# A minibinder against the edge strand of an EAL domain protein

The target is an EAL domain-containing protein from Enterobacterales, and the sequence used may be a single domain of it. Its site is an N-terminal strand, together with nearby loops and a helix.

Target sequence: MLKLRFSILCEYIAEPIRELDGKLLGVEVLTRFNTGSFTQGRIDAEYFVSRLIVDTKRRLLTSQLQEIGRKAAFFIRYRLLCSVNIDFDMASIILDNQEVRDLLDNLPFVRLEISERFPNLDAGMKNPTLKALKERYGCLWLDDLGVGNANYEAVQSCCFETVKIDKSFFWHHCNTQMWPAILHNIGLYCDRIIIEGVESYDHLAQMHEQGNIGIQGFLYKGVPLSLVETLI

Starting binder, a 79-residue minibinder: GIRLRLSNGEIVEVQVEGPVKPSDDDDDDDEDNANKVRLVMSVPLADDASDAFIQLVRDRVEEYFAGFSGLTIEVIDEN

Structure prediction before any mutation:
Amino acid sequence: MLKLRFSILCEYIAEPIRELDGKLLGVEVLTRFNTGSFTQGRIDAEYFVSRLIVDTKRRLLTSQLQEIGRKAAFFIRYRLLCSVNIDFDMASIILDNQEVRDLLDNLPFVRLEISERFPNLDAGMKNPTLKALKERYGCLWLDDLGVGNANYEAVQSCCFETVKIDKSFFWHHCNTQMWPAILHNIGLYCDRIIIEGVESYDHLAQMHEQGNIGIQGFLYKGVPLSLVETLI
Amino acid sequence: GIRLRLSNGEIVEVQVEGPVKPSDDDDDDDEDNANKVRLVMSVPLADDASDAFIQLVRDRVEEYFAGFSGLTIEVIDEN
Repeated sequence: MLKLRFSILCEYIAEPIRELDGKLLGVEVLTRFNTGSFTQGRIDAEYFVSRLIVDTKRRLLTSQLQEIGRKAAFFIRYRLLCSVNIDFDMASIILDNQEVRDLLDNLPFVRLEISERFPNLDAGMKNPTLKALKERYGCLWLDDLGVGNANYEAVQSCCFETVKIDKSFFWHHCNTQMWPAILHNIGLYCDRIIIEGVESYDHLAQMHEQGNIGIQGFLYKGVPLSLVETLI
Repeated sequence: GIRLRLSNGEIVEVQVEGPVKPSDDDDDDDEDNANKVRLVMSVPLADDASDAFIQLVRDRVEEYFAGFSGLTIEVIDEN
């Protein structure tokens, strides 16, 4: 059979999540498909991954978890967290495959990060997939709060240990009188808030008085996962 | 799945063969490739596909993946 075979290179990146004083809290593991500057390739990469068949997603998730596992001693020694992005297909893969669950069971520092685009997210514990994940893994993270008001209902469901605030939401609200109240209200329903898009010391100044804050942004650049120890 | 519309209007489907670790050359160690994986894909071709059609497919793949790292493309016969 004649065919055109082609391939692309994927790289795992550890993007640091730091406390307000600069202490490393953990990392988010991302997959990079491009050679240059961010943005254009990242948007295309999310769409590309979303179009992959389930078995391909299973194999990619397995590969990602295995590479994270090579760093387990580092994460455990320094009590660091590692978030992994999970879409609906990947949630189903985890729930349906003992091999994938065995990998996760050996990685107690991993946190499953659920996109706001996850189906029926606002139903909370009435969503059977979300319920099953929460019952097994407990400490779920919610990604991208601020893309539409419907996501606040998901926060109020109390399904999530950690809520990540989208950079666009942060940038629009961080200099408003409402910002402290926004943080306070989200904090009523979760144990930790992570702010994305922290790119300046002026941004850091907007976060005083709130406990248990993590930050991500251009101020703290990511490294290849193979070099994650350099982030200490 | 991923479907690509060629410049002549025809649609081809991309099949994923799977992620693989990048092959090591003789002088590299595991550390250089520890955080990398290669995603291998293919487009089936008719056994009598013309060189012109094969070039249309190649052009479209190059265009679609233009921003992606390490793109490699080859035509193979598995029979």

All structures and binding effects here are computed, not measured. Two binder strands, roughly residues 36–43 and 72–78, pair with the target segment from Met1 to Tyr12. Nonpolar binder side chains surround target Leu4, Phe6, Ile8 and Phe48, while another binder strand passes the helix bearing Thr56 and Arg59. Each mutant is compared with the template, the best design at that point. Mutations always refer to the binder.

## The paired strands and their neighbours

The first mutant combines Glu31Trp and Ser42Asp. Loop residue Glu31 only grazes target Ser226, and strand residue Ser42 rests against target Lys3. The mutant is predicted to be a poorer binder than the template. Trp31 finds no steady partner. Asp42 forms salt bridges with target Lys3 and Arg5, but binder Glu17 loses its bridge to Lys3, and binder Asn35 loses its backbone pairing with target Tyr12. The new acid may simply compete for an occupied partner, though either mutation could be responsible.

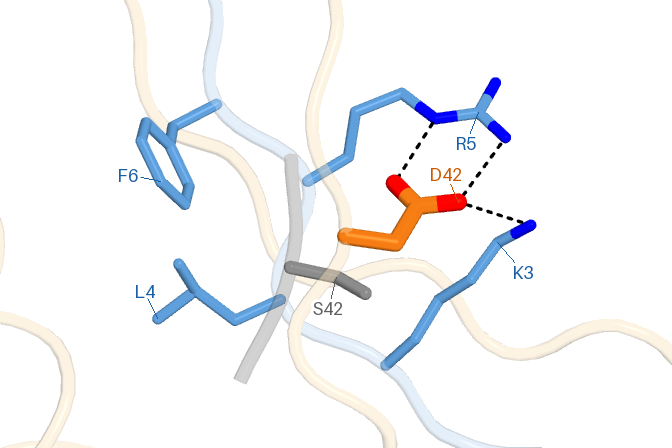
Ser42Asp beside target Lys3, Leu4, Arg5 and Phe6, with the old side chain gray, the new one orange and the target blue. In every panel, a dashed line is a polar contact in that particular model; the description keeps to bonds found in a majority of the models.

Pro44Trp comes with Ser69Tyr. Strand residue Pro44 has little contact with target Leu2 and Lys3, whereas loop residue Ser69 hydrogen-bonds to the backbone of target Leu9, Phe33 and Thr35. Predicted affinity stands far below the template's. Trp44 reaches target Met1 and Lys3, and Tyr69 lies against Leu9 and Thr35, but the bonds to Phe33 and Thr35 disappear. A ring may be too large for a loop held so close to the target, although the tryptophan's share is unknown.

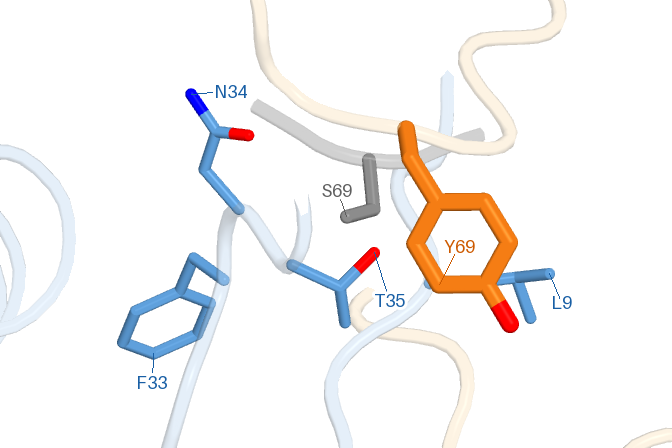
Ser69Tyr with target Leu9, Phe33, Asn34 and Thr35.

The next pair is Pro19Phe and Val61Glu. Strand residue Pro19 touches target Arg59, and Val61, on the binder's helix, touches target Phe6. The prediction is that the pair greatly weakens binding. Phe19 spreads across target Cys10, Arg59, Leu60 and Ser63, while Glu61 makes no lasting contact and several hydrogen bonds elsewhere break. Putting a charge into the nonpolar group around Phe6 is a plausible cause, but the phenylalanine cannot be cleared.

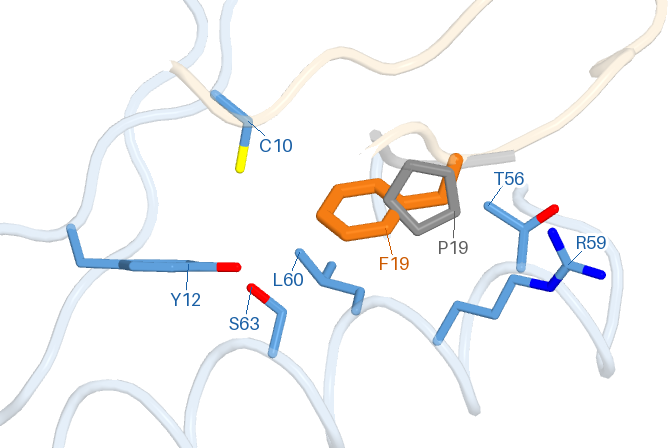
Pro19Phe with target Cys10, Tyr12, Thr56, Arg59, Leu60 and Ser63.

Asn35Ser alters a loop residue that hydrogen-bonds to target Glu11 and Tyr12 and touches Leu225 and Ser226. This mutant is expected to keep the template's affinity. Ser35 retains the backbone pairing with Tyr12 and the contact with Leu225, suggesting that the asparagine's side-chain bonds add little. The template keeps Asn35.

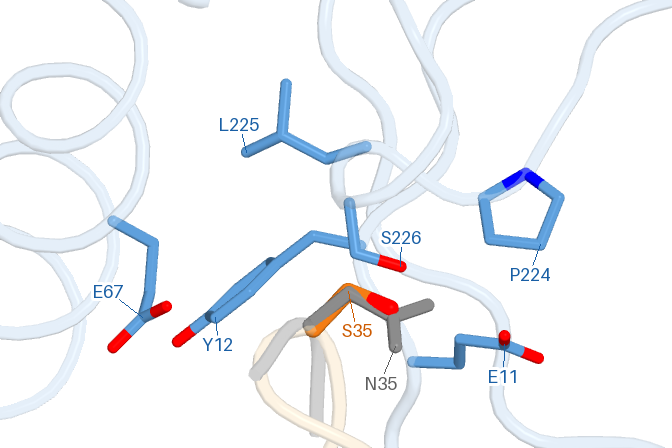
Asn35Ser with target Glu11, Tyr12, Glu67, Pro224, Leu225 and Ser226.

Thr72His and Val75Glu both fall on one paired strand. Thr72 bonds to target Ser7 through backbone and side chain, and Val75 touches target Leu2. The computed outcome for binding is a decline. His72 keeps only the backbone pairing, and Glu75 still meets Leu2, now setting a charge against a nonpolar group. Both also remove β-branched residues, which generally favor strands, so either could contribute.

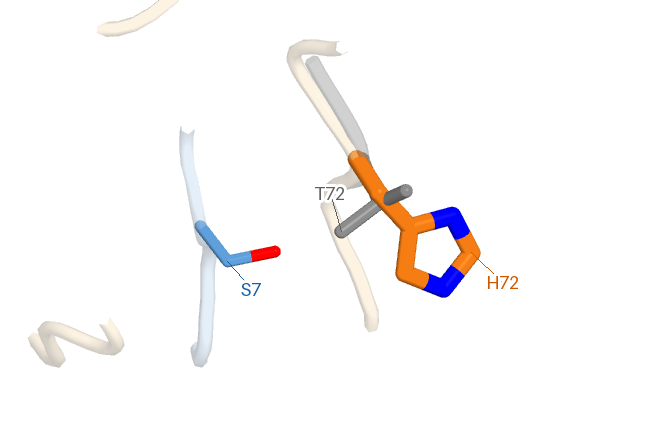
Thr72His beside target Ser7.

Lys36Glu reverses the charge of a strand residue lying against target Leu9 and Glu11. The model makes this a poorer binder than the template. The pose shifts: Glu36 now hydrogen-bonds to target Ser7, and binder Val16 and Glu17 lose contacts with target Thr56, Lys3 and Arg59. Repulsion from Glu11 may be what displaces the binder.

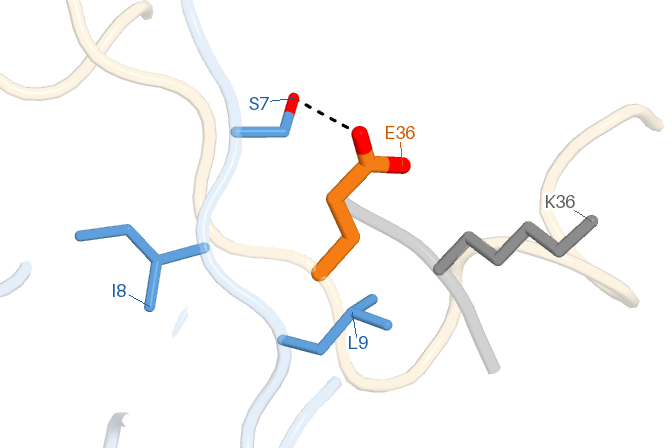
Lys36Glu with target Ser7, Ile8 and Leu9, the old binder laid onto the new pose.

Met41Val is paired with Ile54Phe. Strand residue Met41 pairs with target Phe6 and fits against Phe6, Ile8 and Phe48, while helix residue Ile54 skims target Leu2 and Leu4. Computed affinity falls far below the template's. Phe54 touches Leu2, but Val41 no longer reaches Phe48, and binder Val14 and Leu39 lose target Phe6 and Ile8, respectively. The nonpolar cluster seems to loosen, through the shorter valine, the bulkier phenylalanine or both.

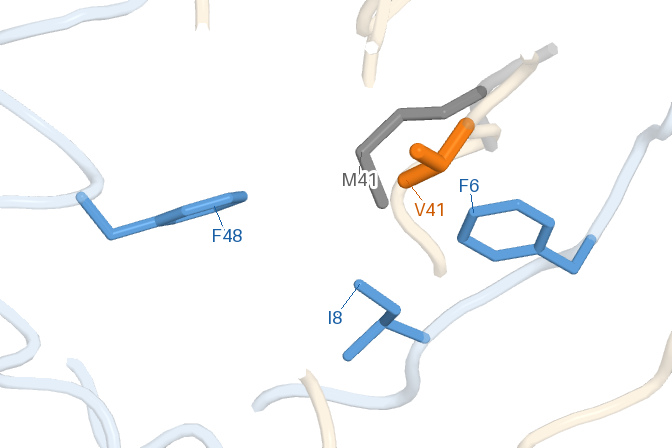
Met41Val with target Phe6, Ile8 and Phe48.

## The target helix and the binder's periphery

Pro19Leu comes with Asp77Asn. Pro19 touches target Arg59, and strand residue Asp77 makes only marginal contact with target Met1 and Leu2. The pair is predicted to strengthen binding. Leu19 covers both Arg59 and Leu60, and Asn77 settles against Leu2, although binder Glu17 loses its backbone bond to Arg59. Leucine may fit the helix well, and a neutral amide may suit Leu2 better than an acid. Neither mutation is tested alone, and both enter the template.

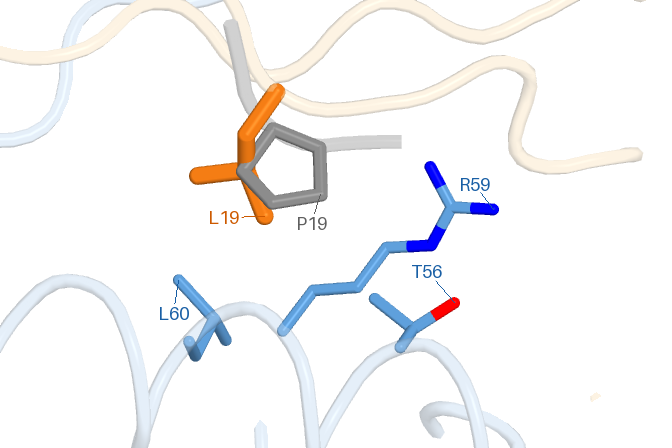
Pro19Leu with target Thr56, Arg59 and Leu60.

Gly1Met changes the binder's first residue, which shares a backbone hydrogen bond with target Arg51. The mutant should, by prediction, match the template's affinity. Methionine keeps that bond and adds no contact, which probably explains the tie. Gly1 stays.

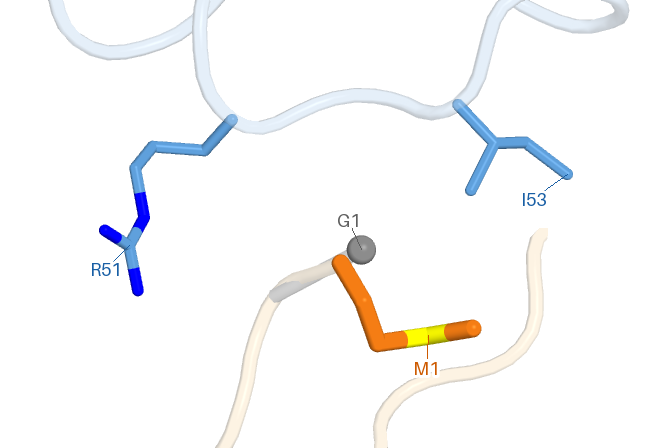
Gly1Met with target Arg51 and Ile53.

Ala46Leu enlarges a loop residue that just brushes target Leu2. The modelled outcome for binding is no change. Leucine gains no firmer contact, apparently because this position lies outside the interface proper. Ala46 stays.

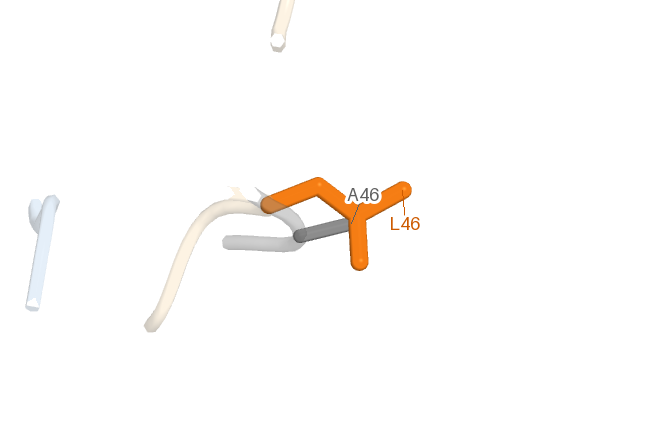
Ala46Leu, with no target residue close enough to be drawn.

## Side chains along the strands and rim

Arg38Leu replaces a strand residue that hydrogen-bonds to target Ser7 and lies along Ser7 and Leu9. The mutant is predicted to bind less well than the template. Leu38 keeps only the Leu9 contact, suggesting that this position needs the reach and polar tip that engage Ser7.

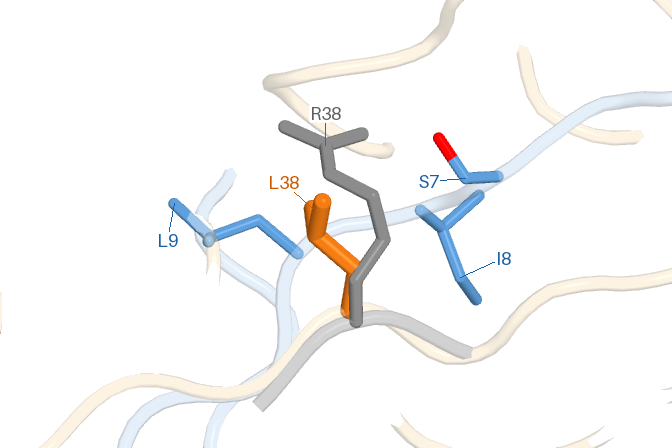
Arg38Leu with target Ser7, Ile8 and Leu9.

Arg3His and Glu17Trp affect two binder strands. Arg3 hardly meets target Arg51, while Glu17 forms salt bridges with target Lys3 and Arg5. Expected affinity stands below the template's. His3 has no stable contact, and Trp17 merely grazes target Lys3 and Arg59. Losing the salt bridges is the likelier cause, though it is not isolated.

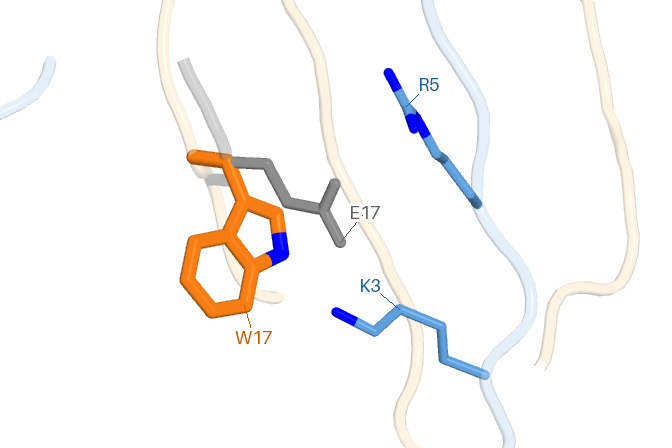
Glu17Trp with target Lys3 and Arg5.

Val16Glu changes a strand residue that touches target Thr56. The prediction is that it strengthens binding. Glu16 lies along target Leu52 and Ile53 and hydrogen-bonds to Thr56 and the Ile53 backbone. Its carbon stem presumably supplies packing while its carboxylate satisfies polar groups near the start of the helix, which valine cannot do. The template now includes Glu16.

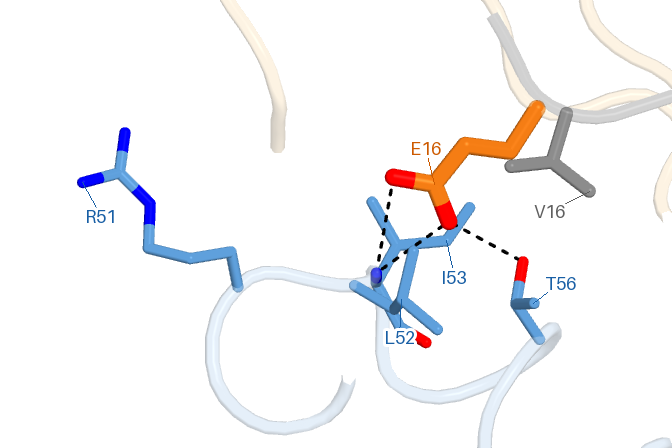
Val16Glu with target Arg51, Leu52, Ile53 and Thr56.

Glu74Trp alters a strand residue that pairs with target Arg5 through its backbone. The mutant is computed to retain the template's affinity. Trp74 preserves the pairing and adds contact with target Arg5 and Phe6. The contacts do not explain why this brings no benefit, and Glu74 stays.

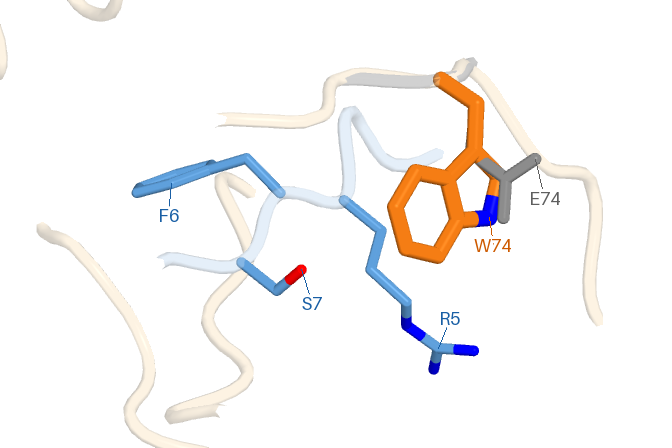
Glu74Trp with target Arg5, Phe6 and Ser7.

Glu17Trp is next combined with Arg38Ala. In this template, Glu17 forms a salt bridge with target Lys3, and Arg38 hydrogen-bonds to target Ser7. The predicted outcome for binding is a steep decline. Trp17 turns to target Leu52, Ile53 and Thr56, and binder Glu16 takes over the bridge to Lys3. Ala38 scarcely reaches the target, and binder Gly1, Ile2 and Val14 lose contacts. Removing two polar anchors together probably unsettles the interface, consistent with the earlier mutants at both positions.

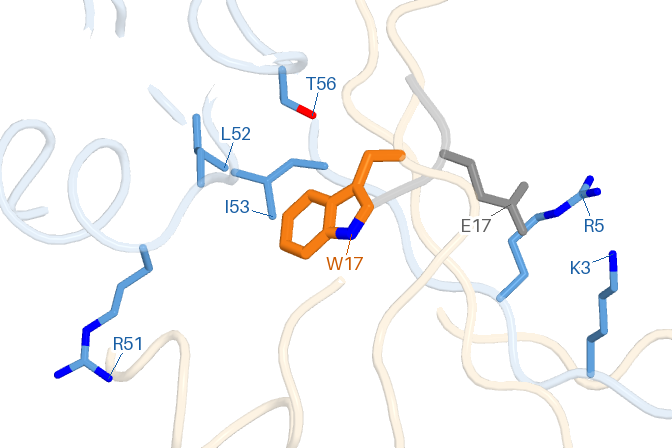
Glu17Trp with target Lys3, Arg5, Arg51, Leu52, Ile53 and Thr56.

Ala34Arg lengthens a loop residue at the fringe of target Glu67 and Ser226. The model puts it on par with the template. Arg34 forms no salt bridge with Glu67, and the small contacts gained by binder Glu31 and Asn35 seem to matter little. Ala34 stays.

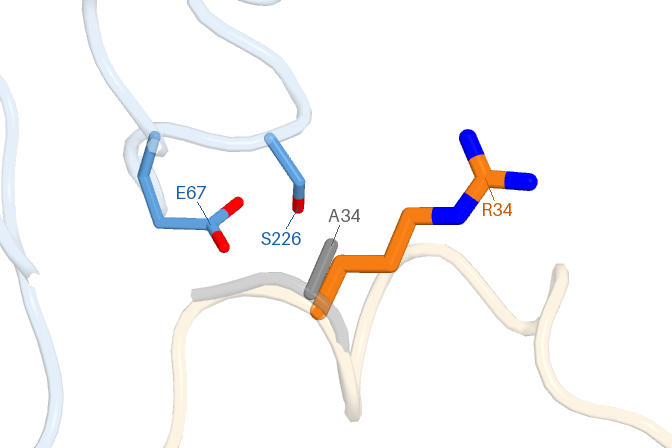
Ala34Arg with target Glu67 and Ser226.

## The complete interface

The best design carries Val16Glu, Pro19Leu and Asp77Asn. It is predicted to bind far better than the starting binder, and its interface is modelled with confidence.

Final sequence: GIRLRLSNGEIVEVQEEGLVKPSDDDDDDDEDNANKVRLVMSVPLADDASDAFIQLVRDRVEEYFAGFSGLTIEVINEN

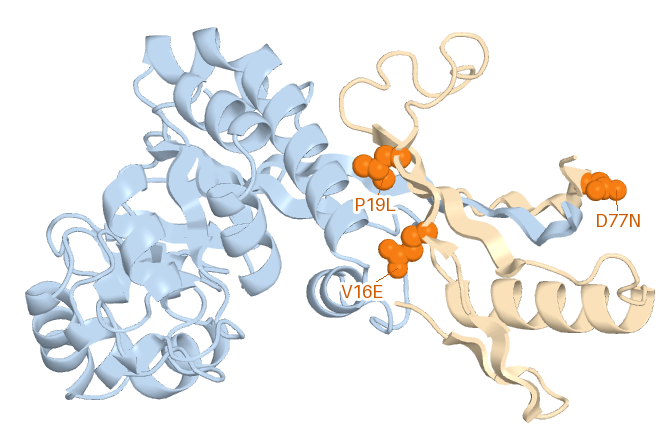
The final complex, with the target pale blue, the binder pale orange and side chains that differ from the start as orange spheres.

The predictions favor backbone pairing on both sides of the target's N-terminal strand, supported by nonpolar side chains around target Leu2, Leu4, Phe6, Ile8 and Phe48. Binder Leu39, Met41, Val61, Phe65 and Val75 help supply these. They also favor a long polar residue at binder position 38 for target Ser7, and lysine over glutamate at 36, beside target Glu11. Binder Glu17 and Glu78 meet the basic patch at target Lys3 and Arg5. Paired mutants suggest keeping Glu17, the small Ser69 and the hydroxyl of Thr72.

At the target helix, glutamate at binder position 16 has the clearest support, combining packing with hydrogen bonds to Ile53 and Thr56. Leucine at 19 and asparagine at 77 are favored as a pair. The substitutions tried at binder positions 1, 34, 35, 46 and 74 make little predicted difference. The predictions caution against charges in the nonpolar contacts, a shorter side chain at 41, and exchanging polar anchors for bulky rings, even when the rings add contact.